How does a binder grip a surface that mixes a few greasy side chains with many polar and charged ones? This site on a bacterial acylphosphatase sets helical leucines among acidic and basic residues, beside loops rich in hydrogen-bonding groups. A nanobody must cover the nonpolar parts while compensating the polar groups for the water they lose. All the complexes described here are computed models, so every binding outcome is a prediction rather than a measurement.

Target sequence: MEARAEIIVNGLVQGVGFRYFVYREAQSLGLNGFVKNLYTGEVLTVVEGDKALIEELIKKIKIGPMHASVKNCFVNWQETKNEFDDFNIR

Starting nanobody: QLQLVESGGGLVQAGGSLRLSCTASGSTGPMGWFRQGPGKEREFVAYIPPSGDNMYYADSVKGRFTISRDNAKNTLYLQMNSLKSEDTAVYYCAAKDLIRPGGLVWGKGTRVTVSS

Predicted complex (target, then binder):
């Protein structure tokens, strides 16, 4: 089932390689979208693809890379808009 | 259009092993296996990118199933060991098409039945 998720993490998540970590996992899962730092200190991931594969990405995001400390992970599920054809760091 | 054909399904006793294959008609992106048991929704089993270095497994199959791929043959494999009755399902190959946008491309499935 195709889906869309907007995922926000807080904690020690910027300046620790988080966006590249998400980019690499999303590419491996064949998911489309983007990841960006928010000026308020969170990391936002917007992703489209198969719902089960998005759930696998969320599991990885909750862990984060070695130097990150994810405090909270907020997920907003939506119907896919099919607006992405690749996954990028923004 | 990318086509996927699964094979290797069959009847096997609990505790036994079975190897599934999926041949793609051309190069693919990440590939994997999903399954649908009787009266259940289709569920994720395992997934592998073209590099073969970052595999994903559902918790219910970790340690028992191994996904692999042979890119020269455009073939995906699932080695299923220590099979349980709960593994009874139609197993579907799925792949990301690198050329056409859209969701996953799906095979028609191969049936696995695990008897006690």
């Amino acid at each position: 089932m195709e889906a869309r998720a907007e995922i926000i993490v807080n904690g020690l998540v910027q300046g620790v390689g988080f966006r590249y970590f998400v980019y690499r996992e999303a590419q491996s899962l064949g998911l489309n979208g983007f990841v960006k730092n928010l000026y308020t200190g969170e990391v936002l991931t917007v992703v489209e693809g198969d719902k089960a594969l998005i759930e696998e990405l969320i599991k990885k995001i909750k862990i984060g890379p070695m130097h990150a400390s994810v405090k909270n992970c907020f997920v907003n599920w939506q119907e896919t808009k099919n607006e992405f054809d690749d996954f990028n760091i923004r | 259009q990318l086509q996927l054909v699964e094979s290797g399904g069959g009847l096997v006793q609990a505790g036994g092993s079975l190897r599934l294959s999926c041949t793609a008609s051309g190069s693919t992106g990440p590939m994997g296996w999903f399954r649908q048991g009787p009266g259940k929704e289709r569920e994720f089993v395992a997934y592998i990118p073209p590099s073969g270095d970052n595999m994903y497994y559902a918790d219910s199959v970790k340690g028992r199933f191994t996904i692999s791929r042979d890119n020269a043959k455009n073939t995906l494999y699932l080695q299923m060991n220590s099979l349980k009755s709960e593994d009874t399902a139609v197993y579907y190959c799925a792949a990301k098409d690198l050329i056409r946008p859209g969701g996953l491309v799906w095979g028609k499935g191969t049936r696995v039945t695990v008897s006690s």

Residues are numbered sequentially along each chain, not by an antibody scheme. Each mutant is made from the running best, initially the starting nanobody, and compared with it.

What does P49V/N54L do to the starting design? The mutant ranks far worse. Binder Pro49 and Asn54 both rest against target Ser28, and Asn54 hydrogen-bonds to it and to Glu25. Leucine cannot make those bonds, which may be why no reliable binding mode emerges, although the valine could also be responsible.

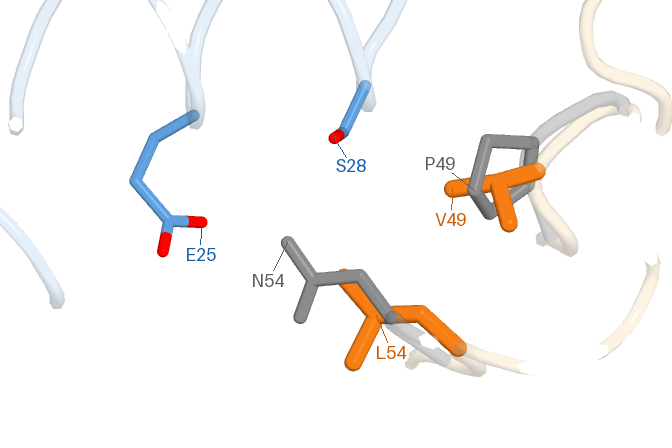
P49V/N54L is shown with old side chains in gray, new ones in orange, and target Glu25 and Ser28 in blue. The close-ups each come from a single predicted structure, whose polar contacts are dashed; the text goes by what most predictions agree on, which may be fewer bonds.

How does P30S/G103K fare? It is predicted to bind far more weakly. Binder Pro30 normally covers target Ser28, Leu29 and Gly30, while binder Gly103 grazes target Glu2. The mutant cannot be placed with confidence, and the effects of its two edits cannot be separated.

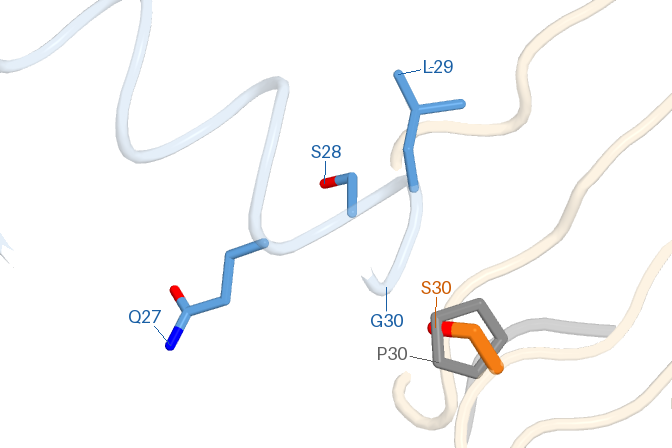
P30S is shown beside target residues Gln27 to Gly30.

What about G103N alone? It is expected to hurt greatly, and the modeled complex is uncertain. Glycine has hardly any target contact to lose, so the position may instead need its flexible backbone or its small size.

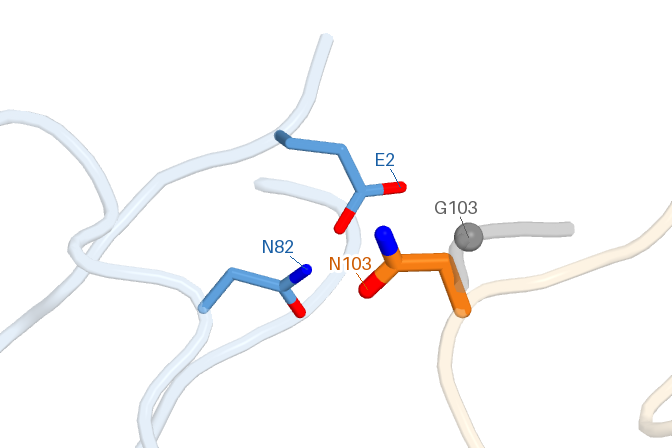
G103N is shown with target Glu2 and Asn82.

Where does Y47A/P49Y rank? It ranks far worse, with no dependable pose. Binder Tyr47 lies across target Leu29 and Leu53, and binder Pro49 meets target Ser28. Alanine probably uncovers the leucines, while the new tyrosine may crowd the serine.

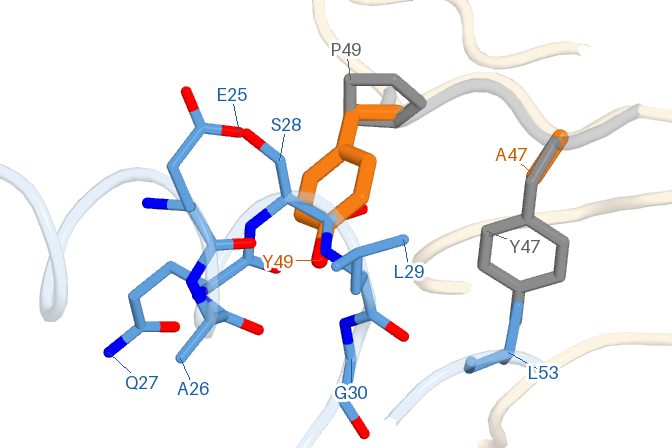
Y47A/P49Y is laid onto the earlier pose near target Ser28, Leu29 and Leu53.

Does L104F help or hurt? It is expected to reduce affinity sharply. Binder Leu104 sits against target Asp50, whereas the mutant finds no convincing placement. A larger, rigid ring may not fit that space.

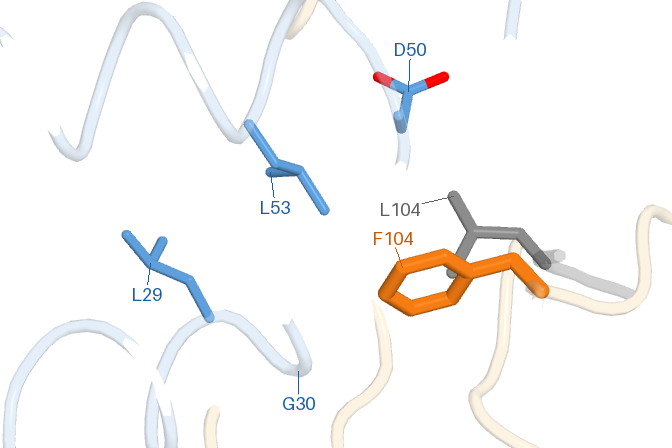
L104F is shown among target Leu29, Gly30, Asp50 and Leu53.

What follows from Y56M? The mutant is expected to be a much weaker binder, and its position on the target is unresolved. Binder Tyr56 hydrogen-bonds to target Glu25 and contacts Ser28, Leu29 and Lys60. Methionine has neither the hydroxyl nor the broad ring, so it probably serves both roles poorly.

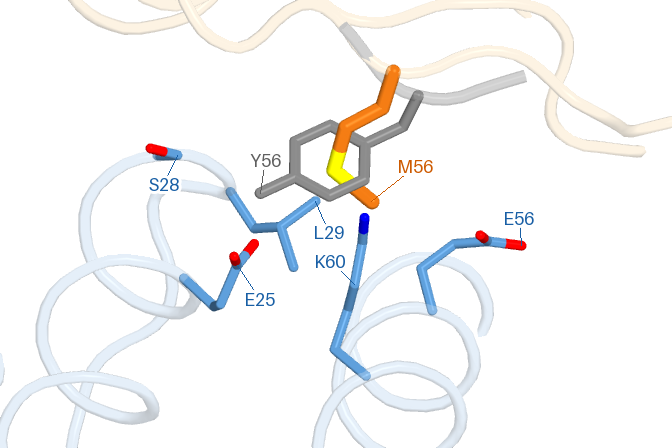
Y56M is shown with target Glu25, Ser28, Leu29 and Lys60.

How does G102N compare? It ranks far better and becomes the running best. Glycine has no lasting contact here, but the asparagine amide hydrogen-bonds to the backbone of target Phe84. Binder Pro101 gains a backbone hydrogen bond to target Asn32 and contact with Asp85, and binder Lys96 settles against target Gly30. The added polar group seems to help seat the whole loop.

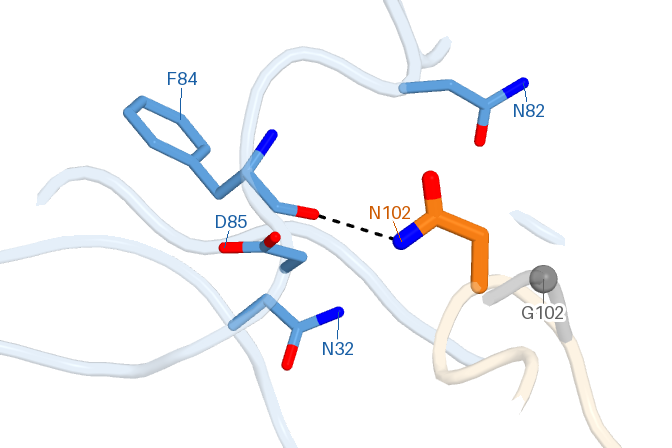
G102N is shown with target Asn32, Asn82, Phe84 and Asp85.

With Asn102 in place, what does Y47V/L104H do? It is predicted to bind more weakly. Valine keeps target Leu53 but no longer reaches Leu29, and histidine trades target Asp50 for glancing contacts. Binder Lys96 and Asn102 lose their hydrogen bonds to the target backbone. A new salt bridge from binder Asp59 to target Lys59 apparently does not make up for these losses.

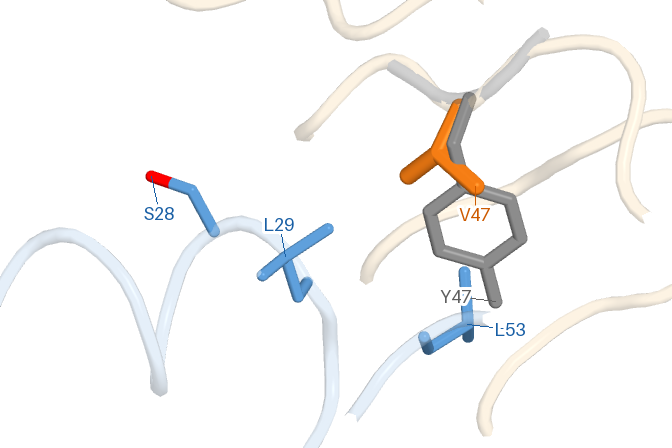
Y47V is shown with target Ser28, Leu29 and Leu53.

What is the effect of N54R? It is expected to enhance affinity and is carried forward. Arginine stays against target Ser28 and replaces the hydrogen bond to Glu25 with a salt bridge. That pairing seems to outweigh both the nearby positive charge of target Arg24 and the loss of the bond between binder Asn102 and target Phe84.

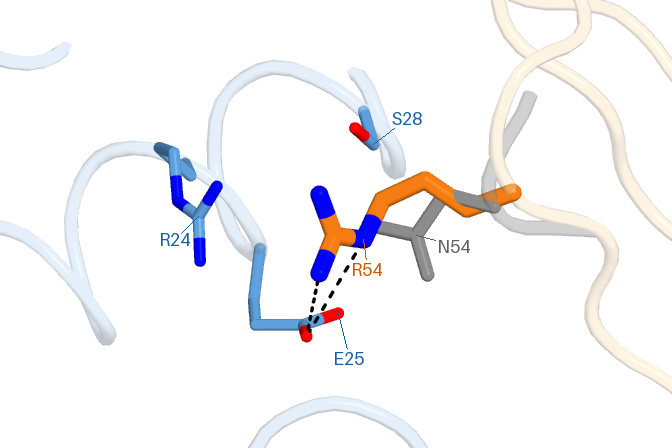
N54R is shown with target Arg24, Glu25 and Ser28.

Where does P49S/N102V land? It ranks about the same, so the running best stands. Serine meets target Ser28 as proline does. Binder Asn102 only brushes the target at this stage, whereas valine rests on target Asn82 and Asp85, and binder Phe44 gains target Ala52. The added contacts bring no clear predicted benefit.

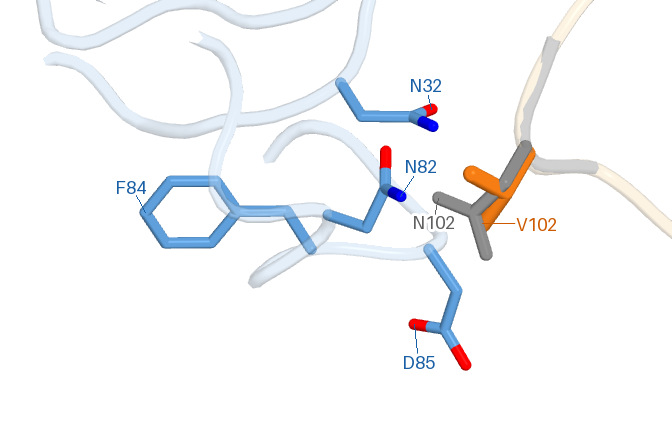
N102V is shown with target Asn32, Asn82, Phe84 and Asp85.

What happens with P30S/K96S? Predicted binding is far weaker, and no trustworthy complex forms. Binder Lys96 hydrogen-bonds to target Asn32 and the backbone of Gly30, partners that serine is probably too short to reach. Losing the proline's cover of target Ser28 to Gly30 may also contribute.

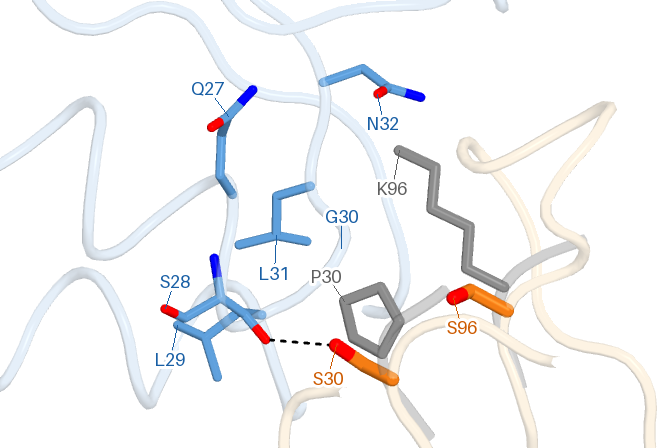
P30S/K96S is shown along target residues Gln27 to Asn32.

How does Y56L/N102Q perform? It ranks far worse. Glutamine hydrogen-bonds to the backbone of target Asn82 and Phe84, but leucine gives up all of the tyrosine's partners and touches only target Glu56. Binder Pro30 also leaves target Ser28. Given Y56M, the missing tyrosine is the likelier cause, although this pair does not isolate it.

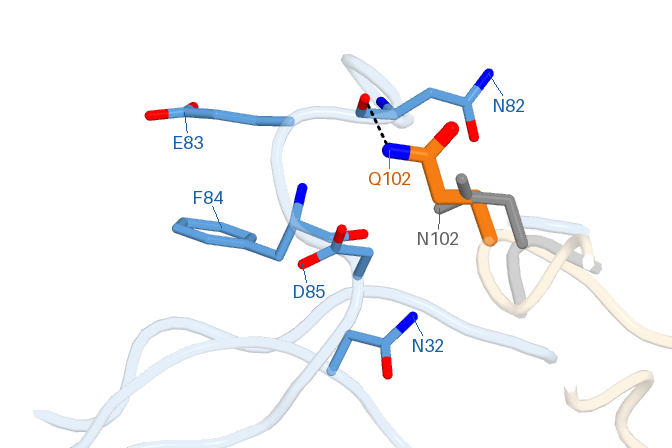
N102Q is shown with target Asn32, Asn82, Phe84 and Asp85.

What does G29L/P49S bring? The mutant is predicted to bind more tightly and becomes the running best. Binder position 29 has no persistent target contact before or after, and position 49 keeps target Ser28, so direct contacts do not explain the gain. Elsewhere, binder Arg54 comes against target Arg24 and binder Asp59 forms a salt bridge with target Lys59, while binder Pro30 and Phe34 shed contacts. This suggests a modest reseating that cannot be credited to either edit alone.

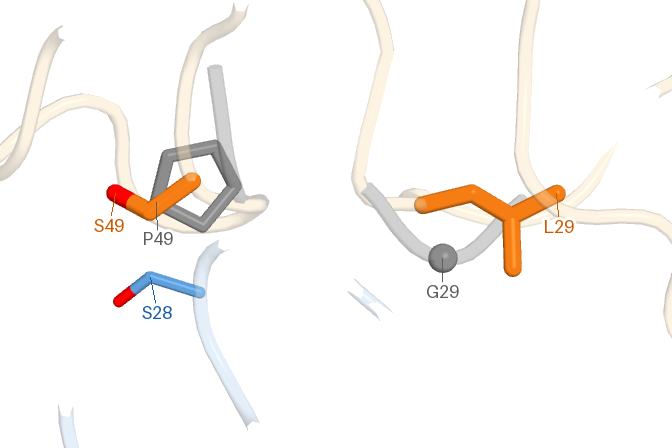
G29L/P49S is shown with target Ser28.

How does P30R/Y47V fare on this new background? It is expected to be a far weaker binder, with no well-defined pose. Binder Pro30 now touches only target Gly30, while binder Tyr47 still spans target Leu29 and Leu53. Arginine may be a poor fit for the first spot, or valine too short for the second.

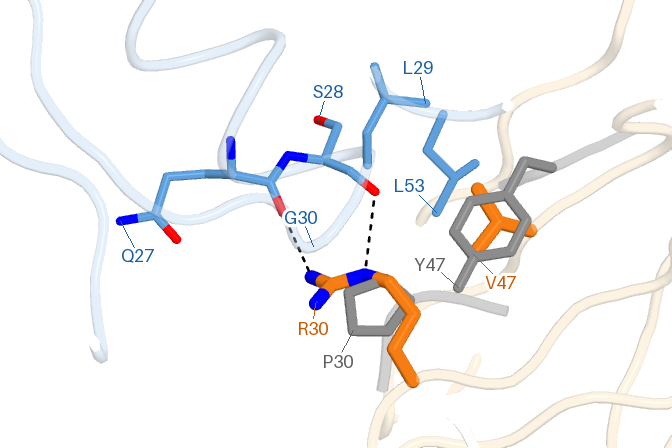
P30R/Y47V is shown with target Ser28, Leu29, Gly30 and Leu53.

What does L104G do? It is expected to hurt badly. The contact with target Asp50 disappears, binder Lys96 loses its bond to target Gly30, and binder Asn102 loses contacts it now makes with target Glu2 and Glu48. Since phenylalanine also fares poorly, leucine's size and shape may be what braces this loop.

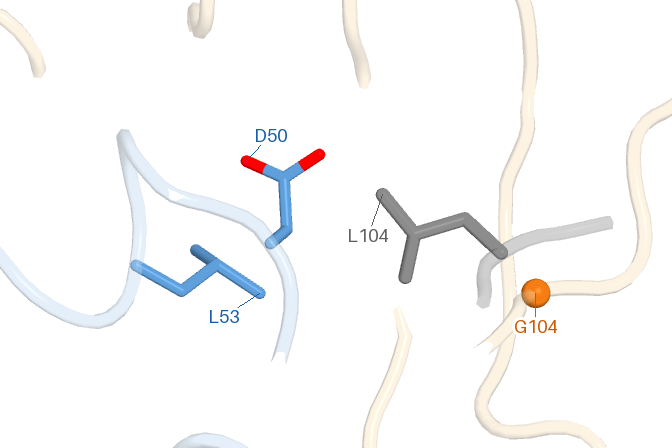
L104G is shown with target Asp50 and Leu53.

What is the outcome of R100K? Predicted affinity is essentially unchanged, and the edit is not kept. Binder Arg100 forms a salt bridge with target Glu2, while lysine finds no regular partner. The bridge therefore seems to add little, as is common for ion pairs exposed to water.

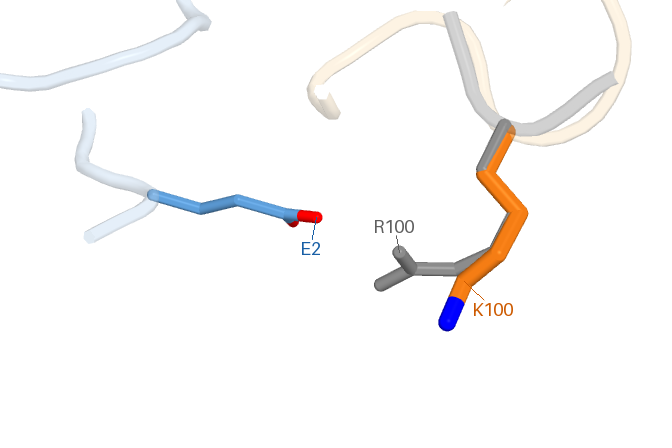
R100K is shown with target Glu2.

How does S49M compare? It ranks far worse. Serine touches target Ser28, but methionine holds no stable contact and the nanobody shifts its pose. Binder Arg54 no longer lies against target Arg24, nor binder Lys96 against target Gry30's neighborhood of backbone atoms. The long side chain probably lacks room in the original arrangement.

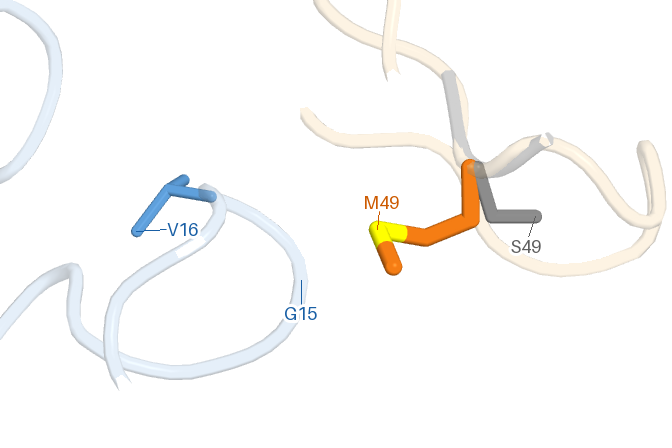
S49M is shown with the old binder laid onto the new pose, near target Gly15 and Val16.

What results from P30S/N102G? The pair is expected to reduce affinity greatly. In the running best, binder Asn102 hydrogen-bonds to target Asn32, Glu48, Thr80 and Asn82. Glycine merely skims Asn32, and serine makes only faint contact with target Ser28 to Gly30. Binder Pro101 and Leu104 lose their contacts too, although binder Phe34 regains target Leu53. The earlier gain from G102N points to the missing amide, but P30S may share the blame.

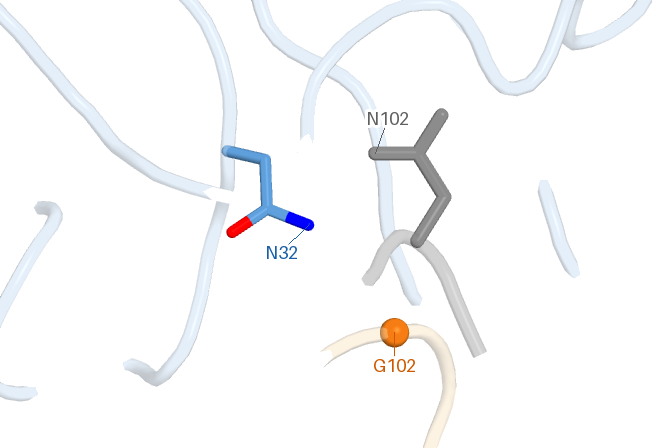
N102G is shown with the old binder laid onto the new pose, near target Asn32.

The best design overall carries G29L/P49S/N54R/G102N. It ranks far better than the start, and its interface is modeled with confidence.

Its sequence is: QLQLVESGGGLVQAGGSLRLSCTASGSTLPMGWFRQGPGKEREFVAYISPSGDRMYYADSVKGRFTISRDNAKNTLYLQMNSLKSEDTAVYYCAAKDLIRPNGLVWGKGTRVTVSS

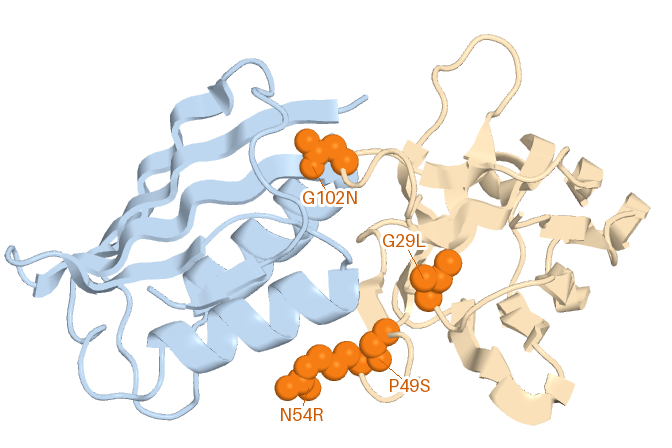
The final complex is shown with the target in pale blue, the binder in pale orange, and side chains that differ from the start as orange spheres.

What, then, does this target want from a binder? Against its helices, the predictions favor tyrosine at binder position 56, combining a broad ring with a hydrogen bond to target Glu25, and arginine over asparagine at binder position 54. Binder position 49 suits a compact residue such as serine or proline. Against the target's loops and strands, they favor asparagine at binder position 102, followed by glycine at 103 and leucine at 104.

Binder Pro30, Tyr47 and Lys96 also look worth keeping, and binder Leu29 accompanies a gain, although each is tested only alongside another edit. The salt bridge from binder Arg100 appears dispensable. The predictions argue against bulk at binder positions 49 and 103, a much larger or smaller side chain at 104, and exchanging the interface tyrosines for smaller nonpolar residues.